The starting design was a 92-residue minibinder that could not be placed with any confidence on its target, cysteine proteinase inhibitor 1 from Actinidia chinensis var. chinensis. All structures and binding effects described here were predicted by computer rather than measured in a laboratory.

Target sequence: GRKRVAAGGWRPIENLNSAEVQDVAQFAVSEHNKQANDELQYQSVVRGYTQVVAGTNYRLVIAAKDGAVVGNYEAVVWDKPWMHFRNLTSFRKV

Starting design: DERIKLFKKSLKLLKKEVKKSLAEGEFESIEEAKETLREQAKEGLTDLAEFADKETIKKGIEEAAEIIAEVPEEDEELKKKKIKKFLKEVFQ

Folding the sequences together gives this model.
Amino acid sequence: GRKRVAAGGWRPIENLNSAEVQDVAQFAVSEHNKQANDELQYQSVVRGYTQVVAGTNYRLVIAAKDGAVVGNYEAVVWDKPWMHFRNLTSFRKV
Amino acid sequence: DERIKLFKKSLKLLKKEVKKSLAEGEFESIEEAKETLREQAKEGLTDLAEFADKETIKKGIEEAAEIIAEVPEEDEELKKKKIKKFLKEVFQ
């Protein structure tokens, strides 16, 4: 497969409330649920970083409910808007 | 044209990040920074070629070359040579 070339390091996201960041975070939880047959409920973005590649890599810490318990999960998502493409590359409880 | 607009926005953000990384010493040279931009632009334009007509792709290539040229150069002749090389790589 093709190697992705990073244009820089991970930079903290200053506006966690932007529609773009929230949309990516909601995608990450939804995609994890589909892949893992899970039922996490998205709550919010706790913190995050972006890395500019062809598109954007996001590394987000997301608050999500597992039943009655809220946990923090780290997701990595590769987003290419011009392709209408998103890929969840990792998802783990932190 | 929506896809081109989104790609152009992404490339401008990429340029901004590359300039920051260059100022922070994360690149060995200005040329390394520009080559990173060229590789990323080439990937995005290749993606777009699947969906856009030739004229739209040609315009996108020209705009990408202009964005990359905004990263500083020492020599105008070298800049022209590098832009020409980029255009050849994207077309063939």

Each candidate was made from, and compared with, the working design, meaning the best design up to that point.

## Candidate 1: position 44

The substitution p.Gly44Leu, in helix 2, was predicted to boost binding greatly. The binder now took up a defined position, with its Leu44 against target Ala54 and Trp82. Leucine probably supplied a hydrophobic anchor that glycine could not, and may also have steadied the helix. This candidate became the working design.

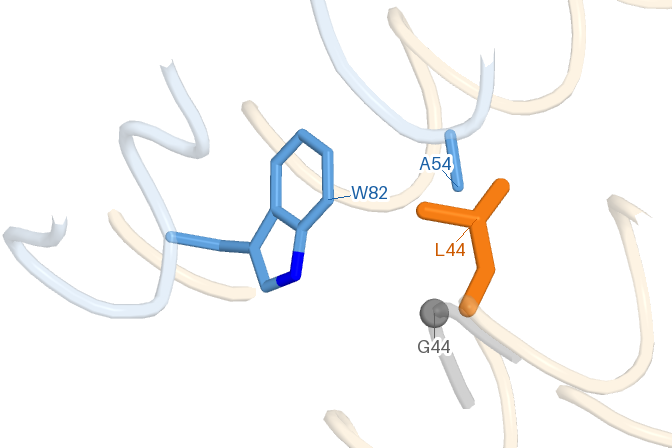
The p.Gly44Leu site, with the old residue in gray, the new side chain in orange, and target Ala54 and Trp82 in blue. Dashes in these pictures mark polar contacts in a single prediction; the discussion ignores those that don't recur across predictions.

## Candidate 2: positions 13 and 32

Together, p.Leu13Arg + p.Glu32Thr left predicted binding essentially unchanged. In helix 1, Leu13 had grazed target Val52, whereas arginine hydrogen-bonded to target Thr56 and the Gly55 backbone. Position 32, in helix 2, made no lasting contact with either side chain. Binder Glu43 also gained a salt bridge to target Arg2, but the added contacts brought no net benefit, and the pair was not kept.

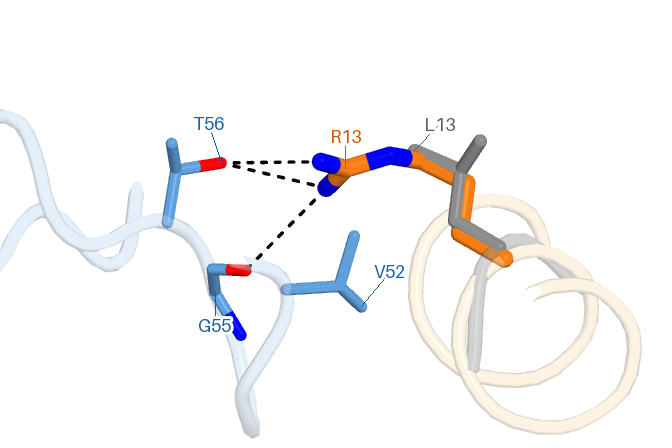
The p.Leu13Arg site with target Val52, Gly55 and Thr56.

## Candidate 3: position 3

Predicted binding diminished sharply with p.Arg3Ile. Arg3, early in helix 1, had rested on target Trp82 and hydrogen-bonded to its backbone; with isoleucine, the binder had no reliable placement. A short, branched side chain probably could not replace the reach and polar tip of arginine, which was retained.

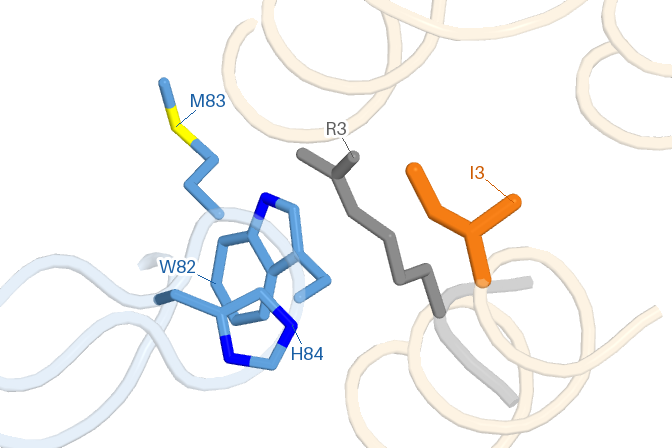
The p.Arg3Ile site with target Trp82, Met83 and His84.

## Candidate 4: position 40

In helix 2, p.Gln40His was predicted to diminish binding. Glutamine had hydrogen-bonded to the backbones of target Val5 and Ala54, linking separate loops. Histidine added packing against target Val5, Ala6 and Ala7 but lost the Ala54 bond, and binder Ser10, Leu14 and Val18 lost contacts too. The flexible amide seemed to fit better than a rigid ring, and Gln40 stayed.

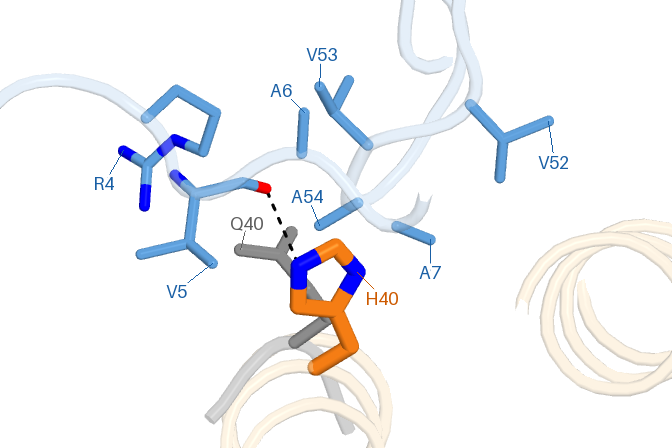
The p.Gln40His site with target Val5, Ala6, Ala7, Val53 and Ala54.

## Candidate 5: position 43

Introducing p.Glu43Tyr diminished predicted binding. Glu43, in helix 2, had formed a salt bridge with target Lys80 and lain against Ala54, which tyrosine only brushed. Contacts elsewhere shifted, with gains as well as losses. Giving up the charge pair was a likely cost, and the substitution was dropped.

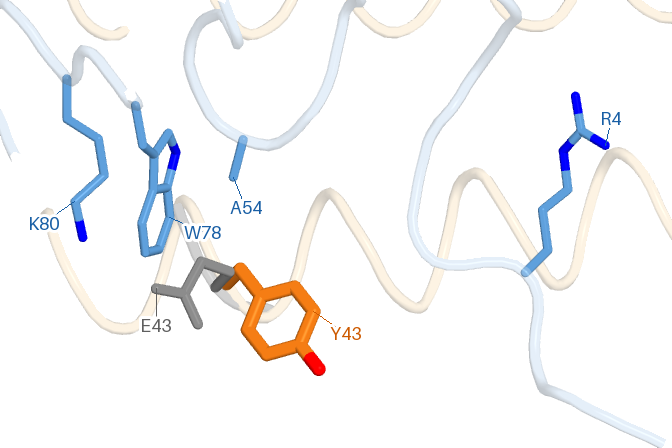
The p.Glu43Tyr site with target Arg4, Ala54, Trp78 and Lys80.

## Candidate 6: position 21

The substitution p.Ser21Ala, in helix 1, was predicted to diminish binding. Serine had hydrogen-bonded to the backbone of target Ala7; alanine, lacking a hydroxyl, merely skimmed Ala7 and Gly8. Binder Leu6, Ser10 and Leu14 also lost contacts, despite gains elsewhere, suggesting that the bond helped align the helix. Ser21 was kept.

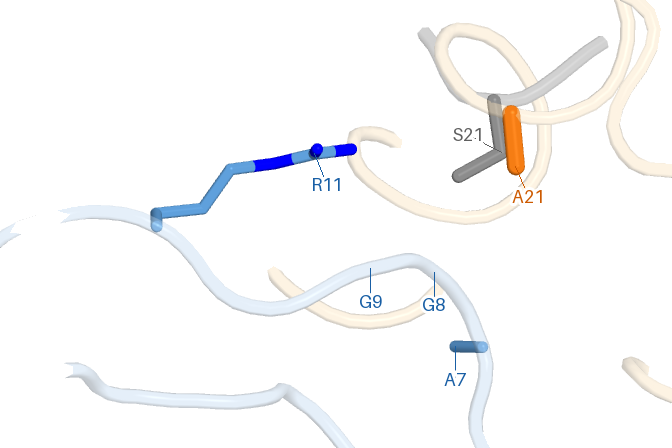
The p.Ser21Ala site with target Ala7, Gly8, Gly9 and Arg11.

## Candidate 7: position 15

A boost in binding was predicted for p.Lys15Ala. Neither side chain at this helix 1 position touched the target consistently, so the contacts did not explain the result. Alanine's strong preference for helices may have helped. The substitution joined p.Gly44Leu in the working design.

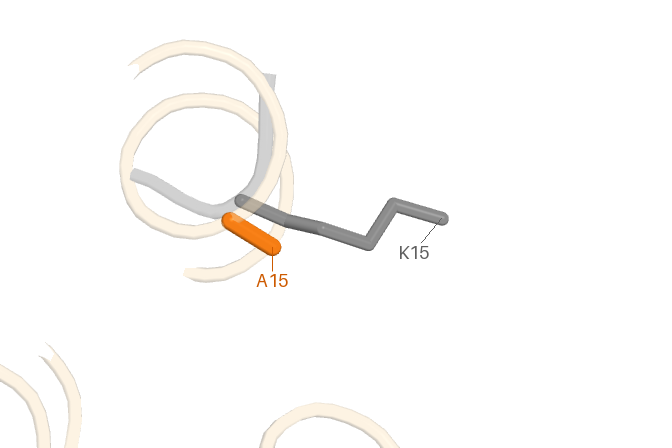
The p.Lys15Ala site, with no target residue near enough to be drawn.

## Candidate 8: position 47

With p.Asp47Glu, binding was predicted to diminish greatly. Asp47, in helix 2, had nestled against target Lys80, Trp82 and Met83, forming a salt bridge to the lysine and a hydrogen bond to the tryptophan. Glutamate preserved the charge, yet no dependable complex emerged. Its extra methylene probably disrupted a close geometric fit, and aspartate remained.

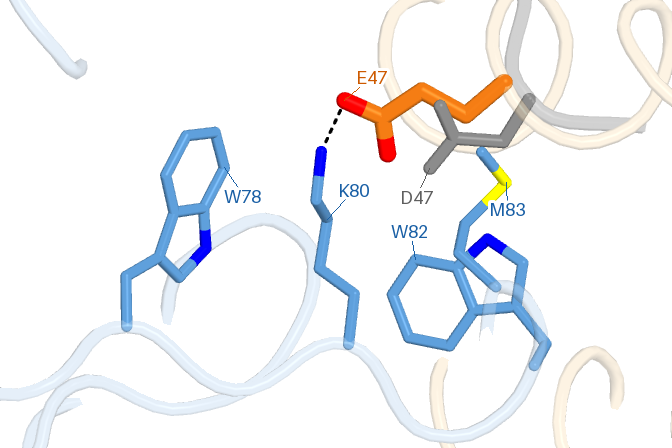
The p.Asp47Glu site with target Trp78, Lys80, Trp82 and Met83.

## Candidate 9: position 43

Shortening a side chain through p.Glu43Asp diminished predicted binding. Aspartate kept the contacts with target Lys80 and Ala54 and added a salt bridge to target Arg2, but lost the packing on Trp78 that glutamate made in the working design. Alongside the tyrosine result, this suggested that both charge and reach mattered. Glu43 stayed.

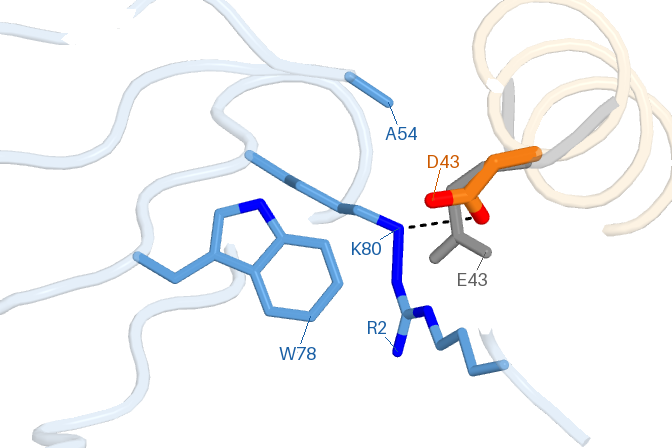
The p.Glu43Asp site with target Arg2, Ala54, Trp78 and Lys80.

## Candidate 10: position 14

In helix 1, p.Leu14Asp was predicted to diminish binding. Leucine had packed against target Val53, whereas aspartate made only glancing contact with target Ala7, Val52, Val53 and Ala54. This nonpolar patch probably offered a carboxylate little in return for shedding water. Leu14 was retained.

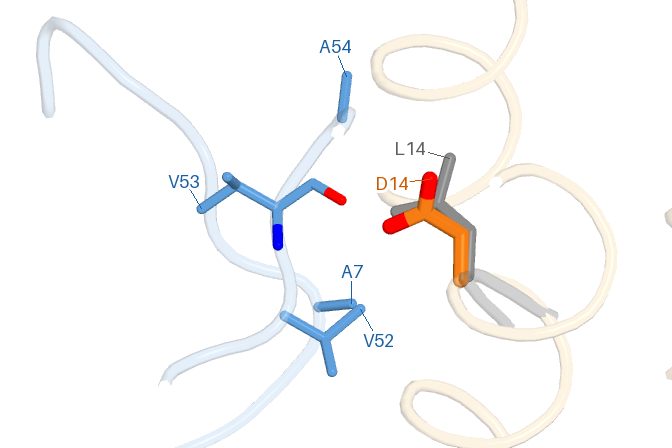
The p.Leu14Asp site with target Ala7, Val52, Val53 and Ala54.

## Candidate 11: positions 6 and 43

The pair p.Leu6Lys + p.Glu43Asp greatly diminished predicted binding. In helix 1, lysine lay against target Pro81 and Trp82 as leucine had. Asp43 paired with target Arg4, abandoning the Ala54, Trp78 and Lys80 contacts, and binder Leu14 lost its hold on target Val53. Because p.Glu43Asp alone had cost less, lysine apparently added to the penalty in this combination, perhaps by placing charge beside nonpolar rings. Neither substitution was kept.

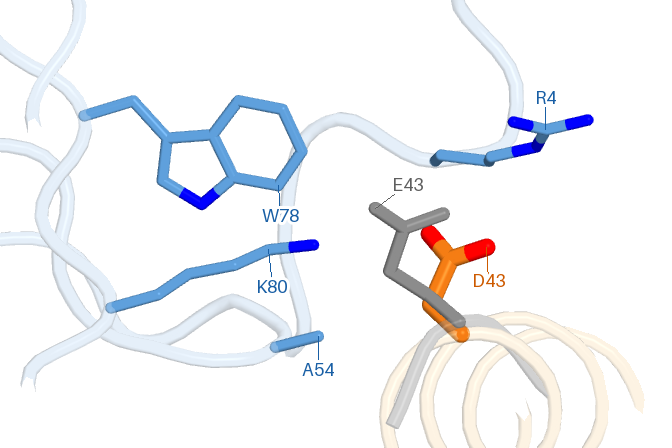
The p.Glu43Asp site with target Arg4, Ala54, Trp78 and Lys80.

## Candidate 12: positions 7 and 27

The combination p.Phe7Ile + p.Phe27Ile was predicted to boost binding. In helix 1, Ile7 settled against target Trp82, which phenylalanine had hardly reached. In a binder loop, Phe27 had leaned on target Arg4, while Ile27 only grazed target Ala7. Binder Arg3 lost its hydrogen bond to the Trp82 backbone, and binder Lys20 and Phe51 lost packing on target Arg11 and Trp82, respectively. A closer fit at position 7 may have outweighed these losses, but neither substitution was tested alone. Both entered the working design.

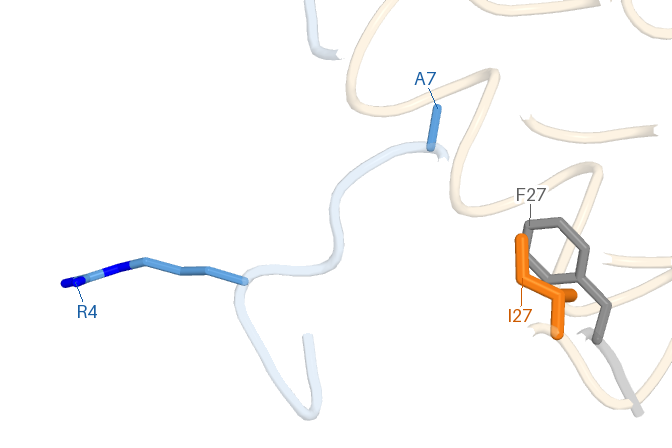
The p.Phe27Ile site with target Arg4 and Ala7.

## Candidate 13: position 6

Predicted binding held about level with p.Leu6Ala. Like leucine, alanine sat against target Trp82, and binder Glu32 gained a salt bridge to target Arg2. Bulk at position 6 seemed dispensable in this setting, but the working design was left as it was.

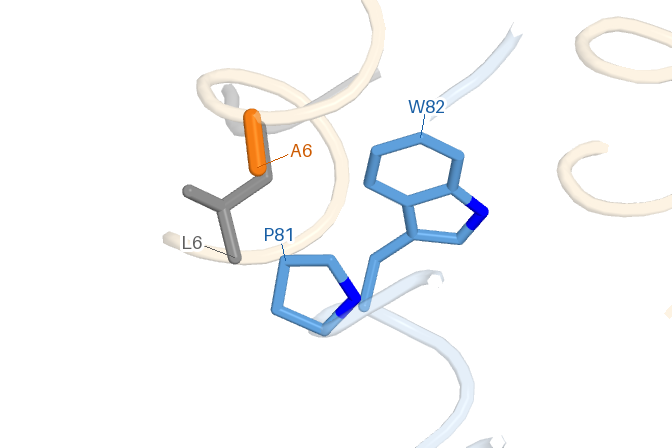
The p.Leu6Ala site with target Pro81 and Trp82.

## Candidate 14: positions 18 and 39

For p.Val18Thr + p.Glu39Ser, the prediction was diminished binding. Val18, in helix 1, had packed against target Ala7, which the more polar threonine scarcely touched. In helix 2, Ser39 brushed target Lys3 and Arg4, where glutamate had made no persistent contact. Binder Leu14 also lost contact with target Val52. Looser nonpolar packing was a plausible cause, though the substitutions' effects could not be separated. Both were discarded.

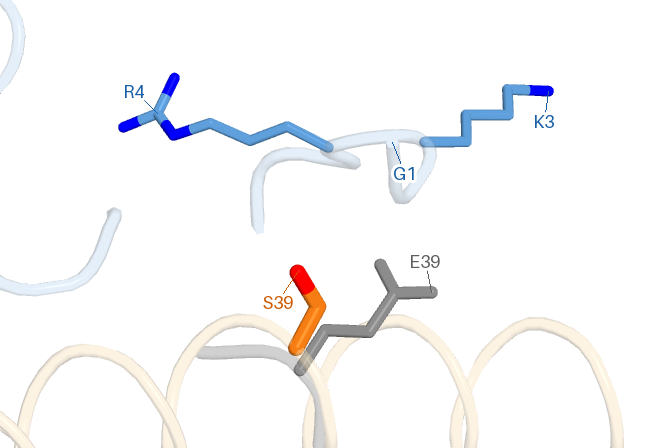
The p.Glu39Ser site with target Gly1, Lys3 and Arg4.

## Candidate 15: position 21

The substitution p.Ser21His was predicted to diminish binding severely. Serine had hydrogen-bonded to the target Ala7 backbone; with histidine, the binder's position became uncertain. Since alanine had also fallen short, the site appeared to need both small size and a hydrogen-bonding group. Ser21 remained.

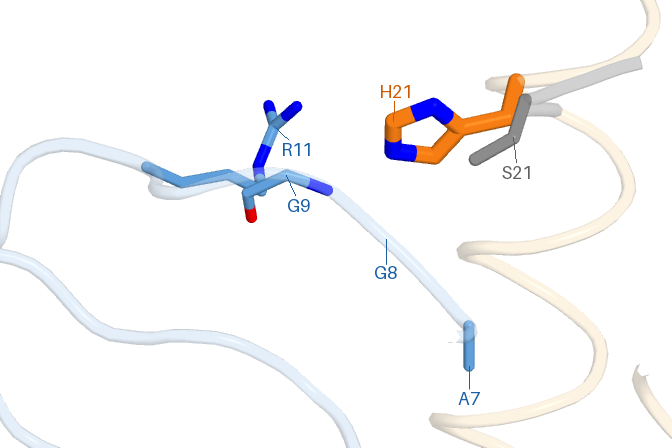
The p.Ser21His site with target Ala7, Gly8, Gly9 and Arg11.

## The final design and what the target favored

The best design was candidate 12, carrying p.Phe7Ile + p.Lys15Ala + p.Phe27Ile + p.Gly44Leu. Its predicted binding was far better than that of the starting design, and its interface was modelled with moderate confidence.

Final design: DERIKLIKKSLKLLAKEVKKSLAEGEIESIEEAKETLREQAKELLTDLAEFADKETIKKGIEEAAEIIAEVPEEDEELKKKKIKKFLKEVFQ

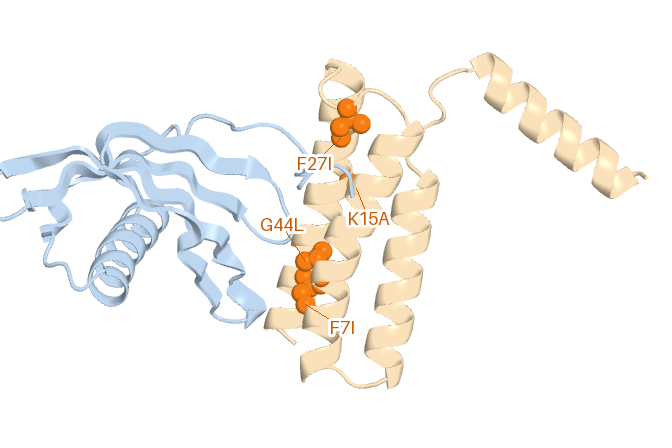
The whole final complex, with the target in pale blue, the binder in pale orange, and side chains that differ from the start as orange spheres.

The predictions favored a pair of helices presenting nonpolar side chains to target Trp82 and the surfaces around target Ala7 and Val52 to Ala54. Binder Leu44 spanned Ala54 and Trp82, while binder Arg3, Leu6 and Ile7 gathered around the same tryptophan and Phe51 met target Met83. Binder Leu14 and Val18 covered the valine and alanine patch. Alanine was tolerated at binder position 6 and preferred to lysine at position 15, outside the interface.

At the binder's polar positions, the predictions favored a precise fit: a small hydroxyl at 21 and a flexible amide at 40 for the target backbone, with glutamate at 43 and aspartate at 47 for target Lys80. Binder Ser10 bonded to the target Gly55 backbone and Glu17 paired with target Arg11, though neither was varied. The predictions argued against putting charge at position 14 and probably 6, replacing Arg3 with isoleucine, introducing rings at 21, 40 or 43, or changing the length of the acids at 43 and 47.